# Mutations in a minibinder against a DUF4911 domain-containing protein from Caldilineaceae

Target sequence: MSQGLNCRILVKQHLSDRWAEWFGGLHVQNLPTGEALLFGTVPDHAALYGVLTHMRDLDVQILSVDAIPVDLPEPHADLPAATAGR

Starting binder (the initial baseline): SERAFRRALAVYREYRRQGVDSPDGLARAIIRAEYRRAARELSPEEVERNRGLIIRAGRVLFRRARRAVAQ

Predicted structure:
Amino acid sequence: MSQGLNCRILVKQHLSDRWAEWFGGLHVQNLPTGEALLFGTVPDHAALYGVLTHMRDLDVQILSVDAIPVDLPEPHADLPAATAGR
Amino acid sequence: SERAFRRALAVYREYRRQGVDSPDGLARAIIRAEYRRAARELSPEEVERNRGLIIRAGRVLFRRARRAVAQ
């Protein structure tokens, strides 16, 4: 459970949650601007590549992919509280 | 999509047993099954918005089922 990848994948269309099984069970947030953000964890790089392959096979246009090992903070988690503005 | 693959494989085998041998016929059978499943879950408008994805998913499942039977 502490192993795997935290993933955020932005795609150029909305997706119904019925496709979750195809995309590794990632959560889907459909954005008002027409994109969808898929996010959550996958168990390893092979699972991530499987999700990306399914997106390609389904002609879902990928805009960005970010993946960070679960044992590391997400991007921006390291922003120091000490820089809180003074 | 293992559940979707298992369903598609069952459709593939059943249609072959009934005498449908053409790749196009088997693919259409799988696509129709996926379409009927989507129609149980989605409104007609949502089904239309997903039509391209449903067809492409059916083709992916057909190719996988054909590979599984060929082994």
């Amino acid at each position: 459970m502490s192993q795997g990848l935290n993933c955020r994948i932005l795609v150029k269309q909305h997706l119904s949650d019925r496709w979750a099984e195809w995309f590794g069970g990632l959560h889907v947030q459909n954005l008002p601007t027409g994109e969808a953000l898929l996010f959550g964890t996958v168990p390893d790089h092979a699972a991530l590549y499987g999700v990306l392959t399914h997106m390609r096979d389904l002609d879902v246009q990928i805009l960005s992919v970010d993946a960070i090992p679960v044992d590391l903070p997400e991007p921006h988690a390291d922003l120091p509280a000490a820089t809180a503005g003074r | 999509s293992e559940r979707a693959f298992r369903r598609a494989l069952a459709v593939y085998r059943e249609y072959r047993r009934q005498g449908v041998d053409s790749p196009d016929g088997l693919a259409r059978a799988i696509i129709r099954a996926e379409y009927r499943r989507a129609a149980r879950e989605l409104s007609p408008e949502e089904v239309e918005r997903n039509r391209g994805l449903i067809i492409r998913a059916g083709r992916v499942l057909f190719r996988r089922a054909r590979r599984a039977v060929a082994q």

Nothing was measured in the laboratory; all structures and outcomes below were computational predictions.

## Mutant 1: p.Ser1Met

Relative to the starting design, p.Ser1Met strengthened the predicted interaction, and the mutant became the baseline. Ser1, at the binder's N-terminus, had packed against target Glu21 and Trp22. Met1 kept the backbone hydrogen bond to target Glu21 and packed against target His54, suggesting that a longer nonpolar side chain could reach additional surface.

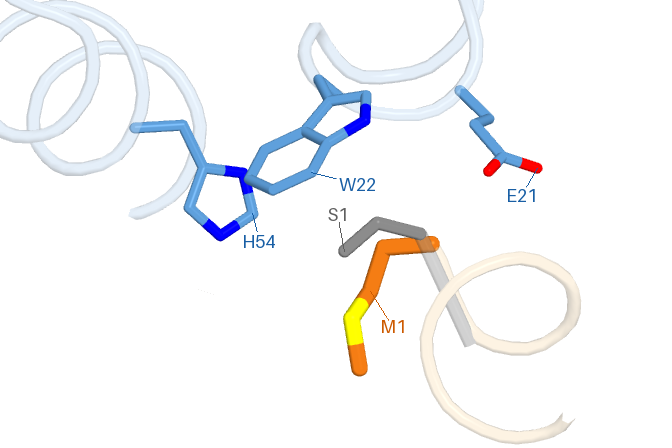
p.Ser1Met with target Glu21, Trp22 and His54, showing the old side chain in gray, the new one in orange and target residues in blue. In every panel, a dashed line is a polar contact in that particular model; the discussion ignores those that don't recur across predictions.

## Mutant 2: p.Leu42Tyr

For p.Leu42Tyr, the predicted effect on binding was unfavorable, and leucine was retained. Leu42, in the loop after binder helix 2, lay against target Arg18. Tyr42 kept this packing and added hydrogen bonds to target Asp17 and the Arg18 backbone. These contacts did not explain the decline, although the ring may have fitted the loop poorly.

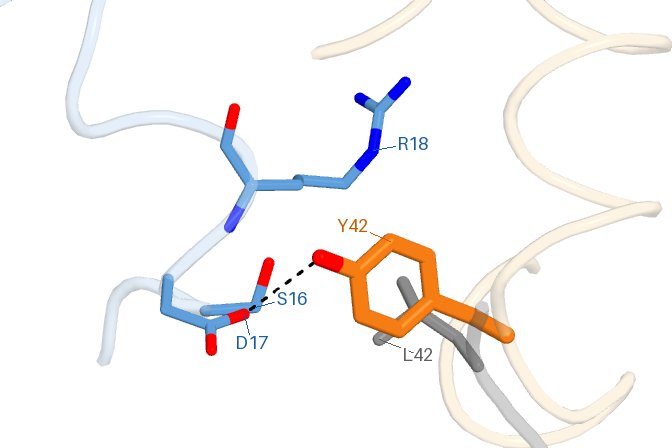
p.Leu42Tyr with target Ser16, Asp17 and Arg18.

## Mutant 3: p.Arg56Phe

With p.Arg56Phe, predicted binding fell sharply, and the mutation was discarded. Arg56, in binder helix 3, had packed against target Leu58 and Asp59 and hydrogen-bonded to the Leu58 backbone. The mutant could not be placed reliably on the target. Phenylalanine lacks both charge and a side-chain hydrogen-bond donor, and probably suited this acidic edge poorly.

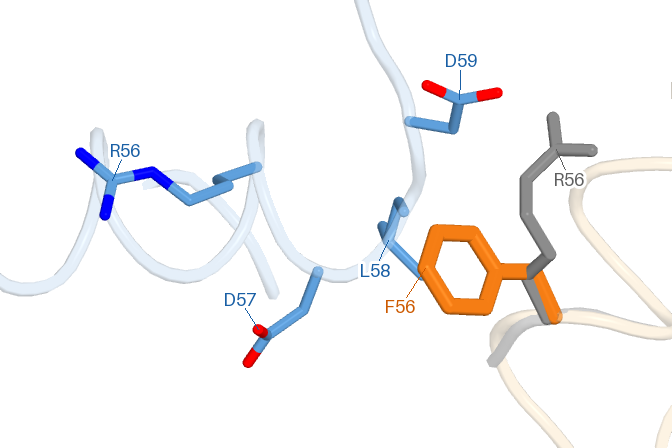
p.Arg56Phe, overlaid on the earlier design's pose, with target Arg56, Asp57, Leu58 and Asp59.

## Mutant 4: p.Ala57Val

The predicted interface of p.Ala57Val was worse than that of the baseline, which was kept. Ala57, in binder helix 3, sat against target Trp19 and Trp22, whereas Val57 touched target Trp22 and Leu58. The hydrogen bond from binder Asn50 to target Trp19 disappeared, as did the salt bridge from binder Arg7 to target Glu21. The branched side chain may have been too bulky to let the helix settle against both tryptophans.

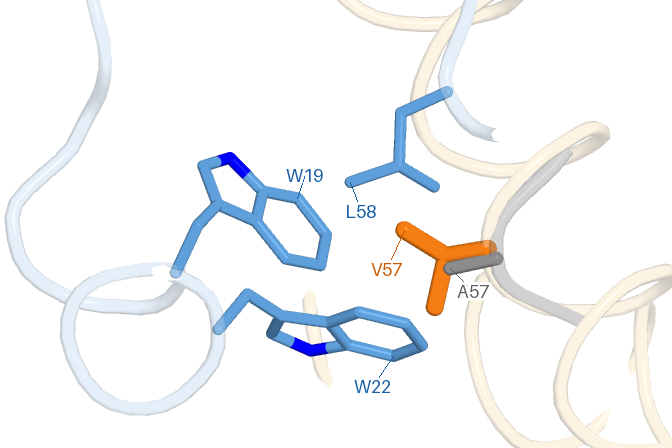
p.Ala57Val with target Trp19, Trp22 and Leu58.

## Mutant 5: p.Asn50His

The p.Asn50His mutation rendered the binder less potent in the prediction and was not kept. Asn50, in helix 3, had hydrogen-bonded to target Trp19. His50 instead packed against target Leu15 and Trp19 and bonded to the Ser16 backbone, while binder Arg7 lost its salt bridge to target Glu21. The new contacts apparently did not compensate for those given up.

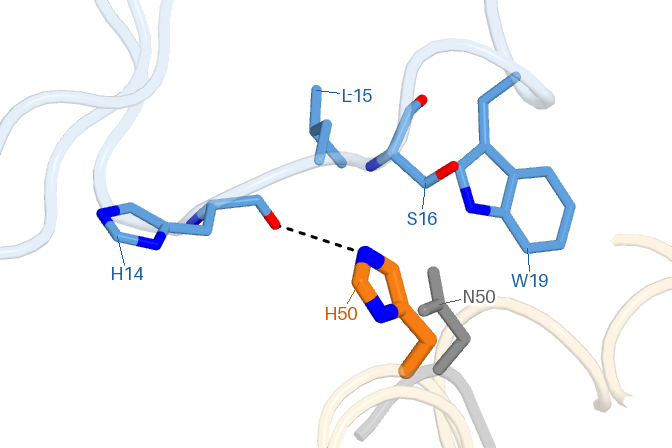
p.Asn50His with target His14, Leu15, Ser16 and Trp19.

## Mutant 6: p.Glu41Lys

The complex bearing p.Glu41Lys was predicted to be looser than the baseline complex, so glutamate stayed. Glu41, in binder helix 2, had formed a salt bridge with target Arg18 in the starting design but only grazed it in the baseline. The mutant's binding position was uncertain. Reversing the charge plausibly introduced repulsion from the target arginine.

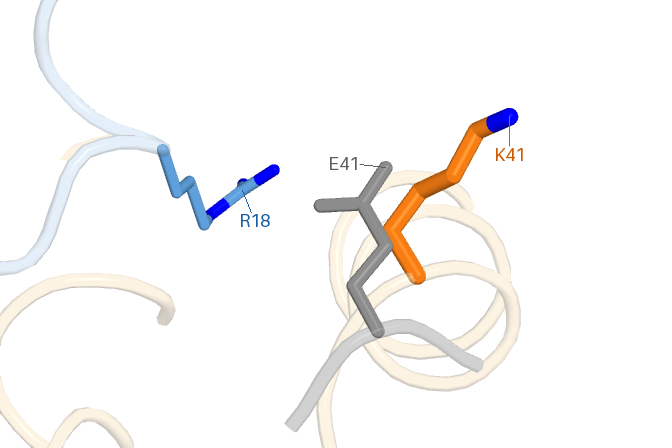
p.Glu41Lys with target Arg18.

## Mutant 7: p.Arg3Lys

Relative to the baseline, p.Arg3Lys left the predicted interaction about equally strong and was not adopted. At this position in binder helix 1, both residues were positively charged and made only marginal contact with target Glu21. Binder Arg56 lost its hydrogen bond to the target Leu58 backbone, suggesting that this bond alone was not decisive.

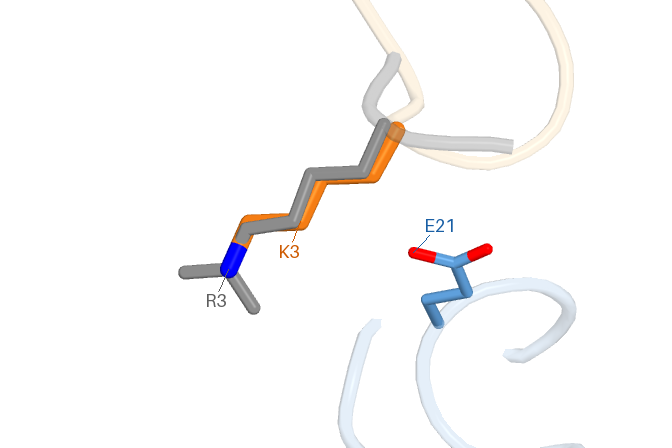
p.Arg3Lys with target Glu21.

## Mutant 8: p.Arg37Gln

For p.Arg37Gln, the predicted effect on binding was strongly favorable, and the mutant became the baseline. Arg37, in binder helix 2, had held a positive charge close to target Arg18. Neutral Gln37 scarcely touched that residue, and binder Glu41 now packed against it. Relief of charge repulsion was the likely cause, evidently outweighing the loss of the salt bridge between binder Arg7 and target Glu21.

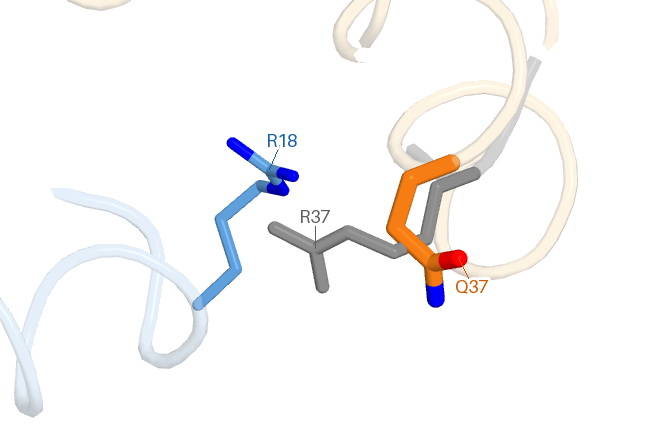
p.Arg37Gln with target Arg18.

## Mutant 9: p.Leu42Phe

With p.Leu42Phe, predicted binding dropped steeply, and the baseline was unchanged. Binder Leu42 had packed against target Arg18, but no dependable bound arrangement emerged for the mutant. Together with the tyrosine result, this suggested that an aromatic ring was poorly accommodated in this loop.

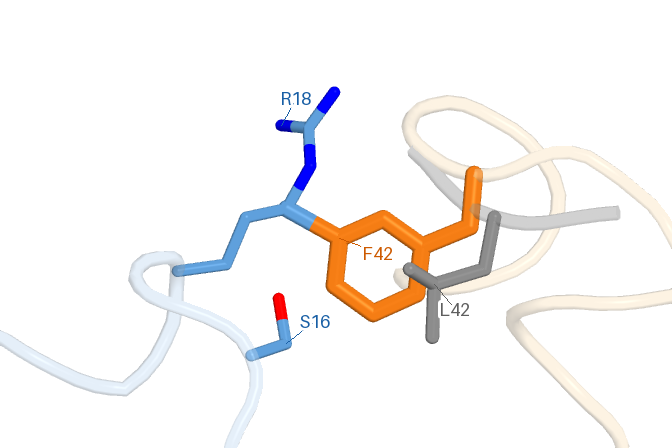
p.Leu42Phe with target Ser16 and Arg18.

## Mutant 10: p.Glu34Ile

The predicted interface of p.Glu34Ile was far worse than that of the baseline, and the mutation was dropped. Glu34, in binder helix 2, had only brushed target Arg18, yet the mutant's placement became unreliable. So slight a contact did not explain the effect. The negative charge may have helped at a distance, and isoleucine also favors helices less than glutamate does.

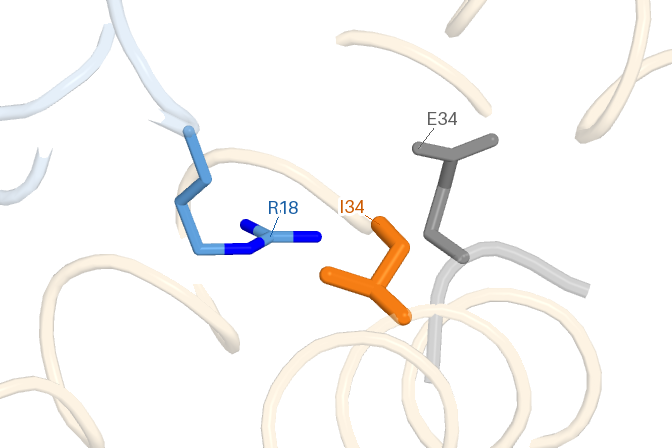
p.Glu34Ile with target Arg18.

## Mutant 11: p.Leu42Asn

The p.Leu42Asn mutation made the binder much less potent in the prediction and was set aside. Where binder Leu42 had packed against target Arg18, the polar Asn42 hardly reached target Ser16 or Arg18. Binder Glu41 stopped packing against target Arg18, and binder Asn50 lost its hydrogen bond to target Trp19. In this background, leucine appeared to support the neighboring contacts.

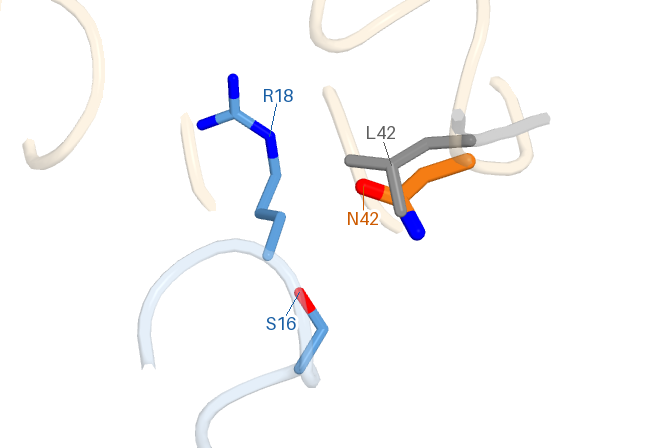
p.Leu42Asn with target Ser16 and Arg18.

## Mutant 12: p.Ala33His, p.Leu42Asn and p.Asn50Glu

The complex bearing p.Ala33His, p.Leu42Asn and p.Asn50Glu was predicted to be tighter, and all three mutations entered the baseline. Position 33, in binder helix 2, had no persistent target contact before or after, and Asn42 again gave up leucine's packing against target Arg18. Glu50 kept the hydrogen bond to target Trp19, added bonds to the side chain and backbone of target Ser16, and packed against both residues. Binder Glu34 gained a salt bridge to target Arg18, while binder Glu41 ceased packing against it.

Because p.Leu42Asn alone had been harmful, the gain presumably depended on the accompanying mutations. Glu50 offered a plausible explanation, but its contribution was not isolated.

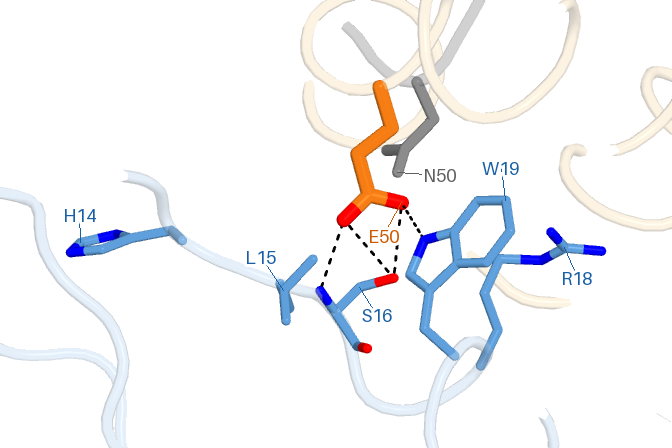
p.Asn50Glu with target His14, Leu15, Ser16, Arg18 and Trp19.

## Mutant 13: p.Met1Leu, p.Asn42Tyr and p.Glu46Asn

Relative to the baseline, p.Met1Leu, p.Asn42Tyr and p.Glu46Asn together weakened the predicted interaction, and none was kept. Binder Leu1 still packed against target Glu21, Trp22 and His54 but lost the backbone-to-backbone hydrogen bond with Glu21. Tyr42 again bonded to target Asp17 and the Arg18 backbone and packed against Arg18. Position 46, in binder helix 3, remained at the fringe of target Ser16.

Around target Arg18, the packing of binder Ala38 and the salt bridge from binder Glu41 were lost, although the like charge of binder Arg7 was no longer close. The result agreed with the earlier aromatic mutants but could not be assigned to one mutation.

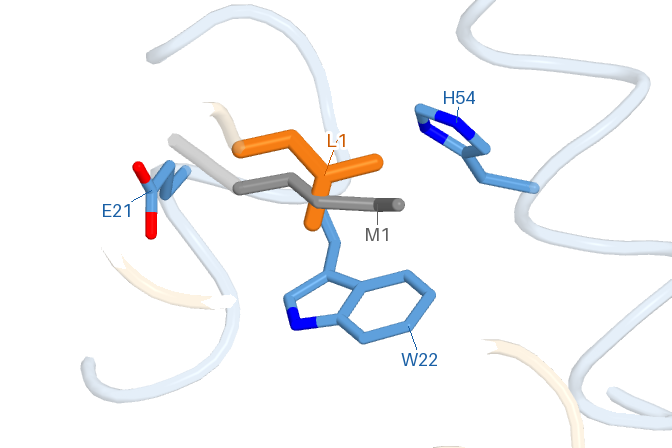
p.Met1Leu with target Glu21, Trp22 and His54.

## Mutant 14: p.Glu50Asp

For p.Glu50Asp, the predicted effect on binding was unfavorable, and glutamate was retained. Binder Asp50 still hydrogen-bonded to target Ser16 and Trp19, but it lost the bond to the Ser16 backbone and the packing against that residue. Since the charge was unchanged, the shorter reach of aspartate was the probable cause.

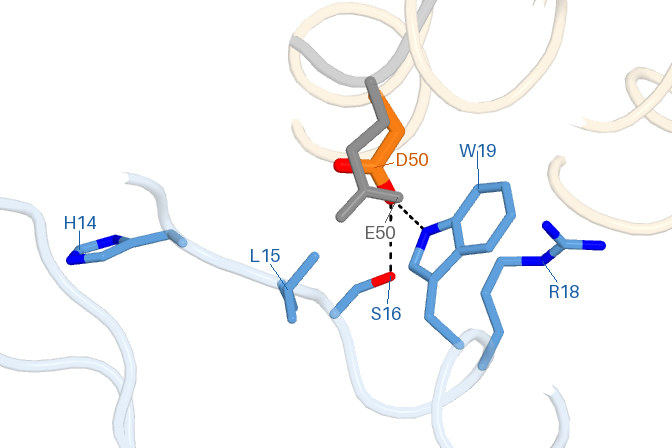
p.Glu50Asp with target His14, Leu15, Ser16, Arg18 and Trp19.

## Mutant 15: p.Ala38Asp, p.Arg56Phe and p.Ala57Tyr

With p.Ala38Asp, p.Arg56Phe and p.Ala57Tyr combined, predicted binding fell markedly, and the baseline stood. Binder Ala38, in helix 2, had rested against target Arg18, binder Arg56 against target Leu58 and Asp59, and binder Ala57 against target Trp19 and Trp22. The mutant had no well-defined position on the target. Phe56 had already been damaging alone, and tyrosine probably crowded a site where even valine was disfavored. The effect of Asp38 could not be separated.

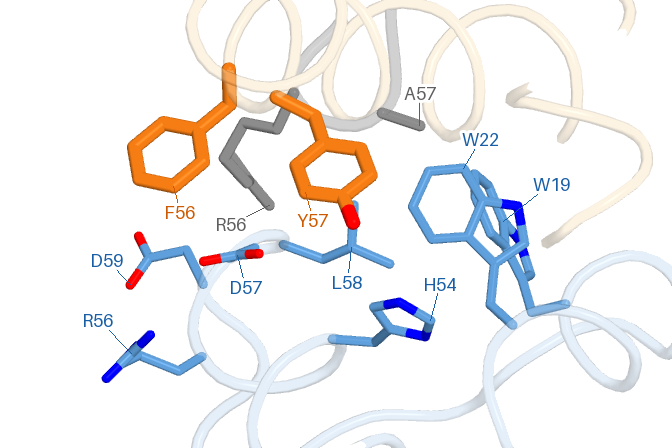
p.Arg56Phe and p.Ala57Tyr, overlaid on the earlier design's pose, with target Trp19, Trp22, His54, Arg56, Asp57, Leu58 and Asp59.

## Mutant 16: p.Leu61Gln

The predicted interface of p.Leu61Gln was worse than that of the baseline, so leucine remained. Both residues, in binder helix 3, packed against target Trp22. The contact therefore survived, but a polar amide was probably a poorer partner for the indole ring than a nonpolar side chain.

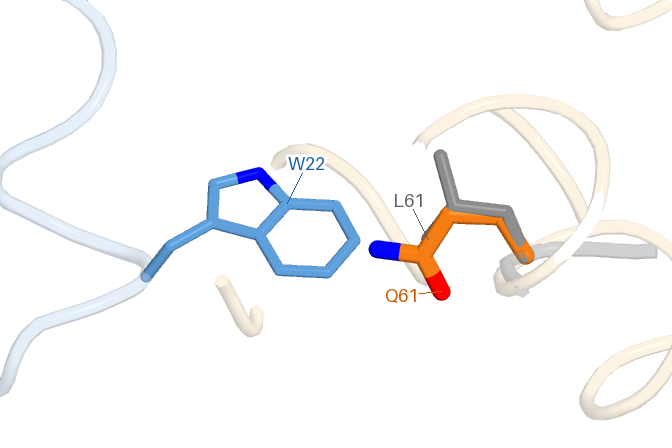
p.Leu61Gln with target Trp22.

## Final design

Mutant 12 was the best design overall, carrying p.Ser1Met, p.Ala33His, p.Arg37Gln, p.Leu42Asn and p.Asn50Glu. Its interface was modelled with confidence, and its predicted binding was far better than that of the starting design.

Final sequence: MERAFRRALAVYREYRRQGVDSPDGLARAIIRHEYRQAARENSPEEVERERGLIIRAGRVLFRRARRAVAQ

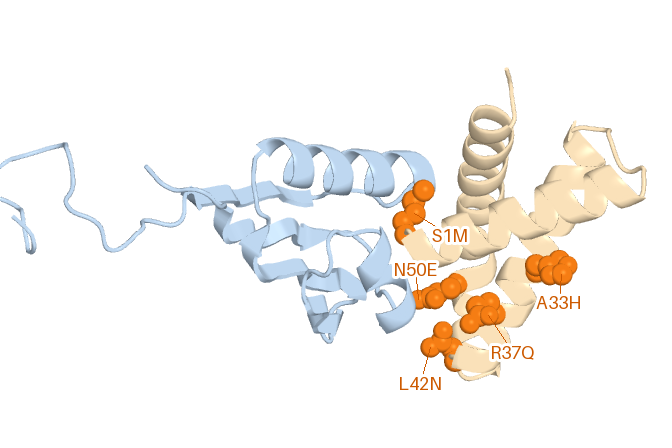
The final complex, with the target in pale blue, the binder in pale orange and side chains differing from the start as orange spheres.

## What the predictions favored against this target

The predictions favored a nonpolar face on binder helix 3 against target Trp19, Trp22 and Leu58. This face comprised Leu53, Ile54, Ala57, Val60 and Leu61, of which only positions 57 and 61 were varied. Small alanine was preferred at 57 and hydrophobic leucine at 61.

Polar contacts flanked this face. Binder position 50 favored a hydrogen-bond acceptor for target Trp19, with glutamate reaching target Ser16 better than aspartate. Arginine was much preferred to phenylalanine at binder position 56, beside target Leu58 and Asp59, and the untested binder Arg64 hydrogen-bonded to target His54. At the binder's N-terminus, methionine was favored over serine, with its backbone bonded to target Glu21 and its side chain packed against target Trp22 and His54.

Facing target Arg18, the predictions favored glutamate at binder positions 34 and 41 and neutral glutamine at 37. Position 42 preferred leucine among single mutants, and asparagine was tolerated only alongside His33 and Glu50. The features to avoid were positive charge at binder position 37 or 41, loss of the acid at 34, aromatic rings at 42 or 56, and added bulk at 57.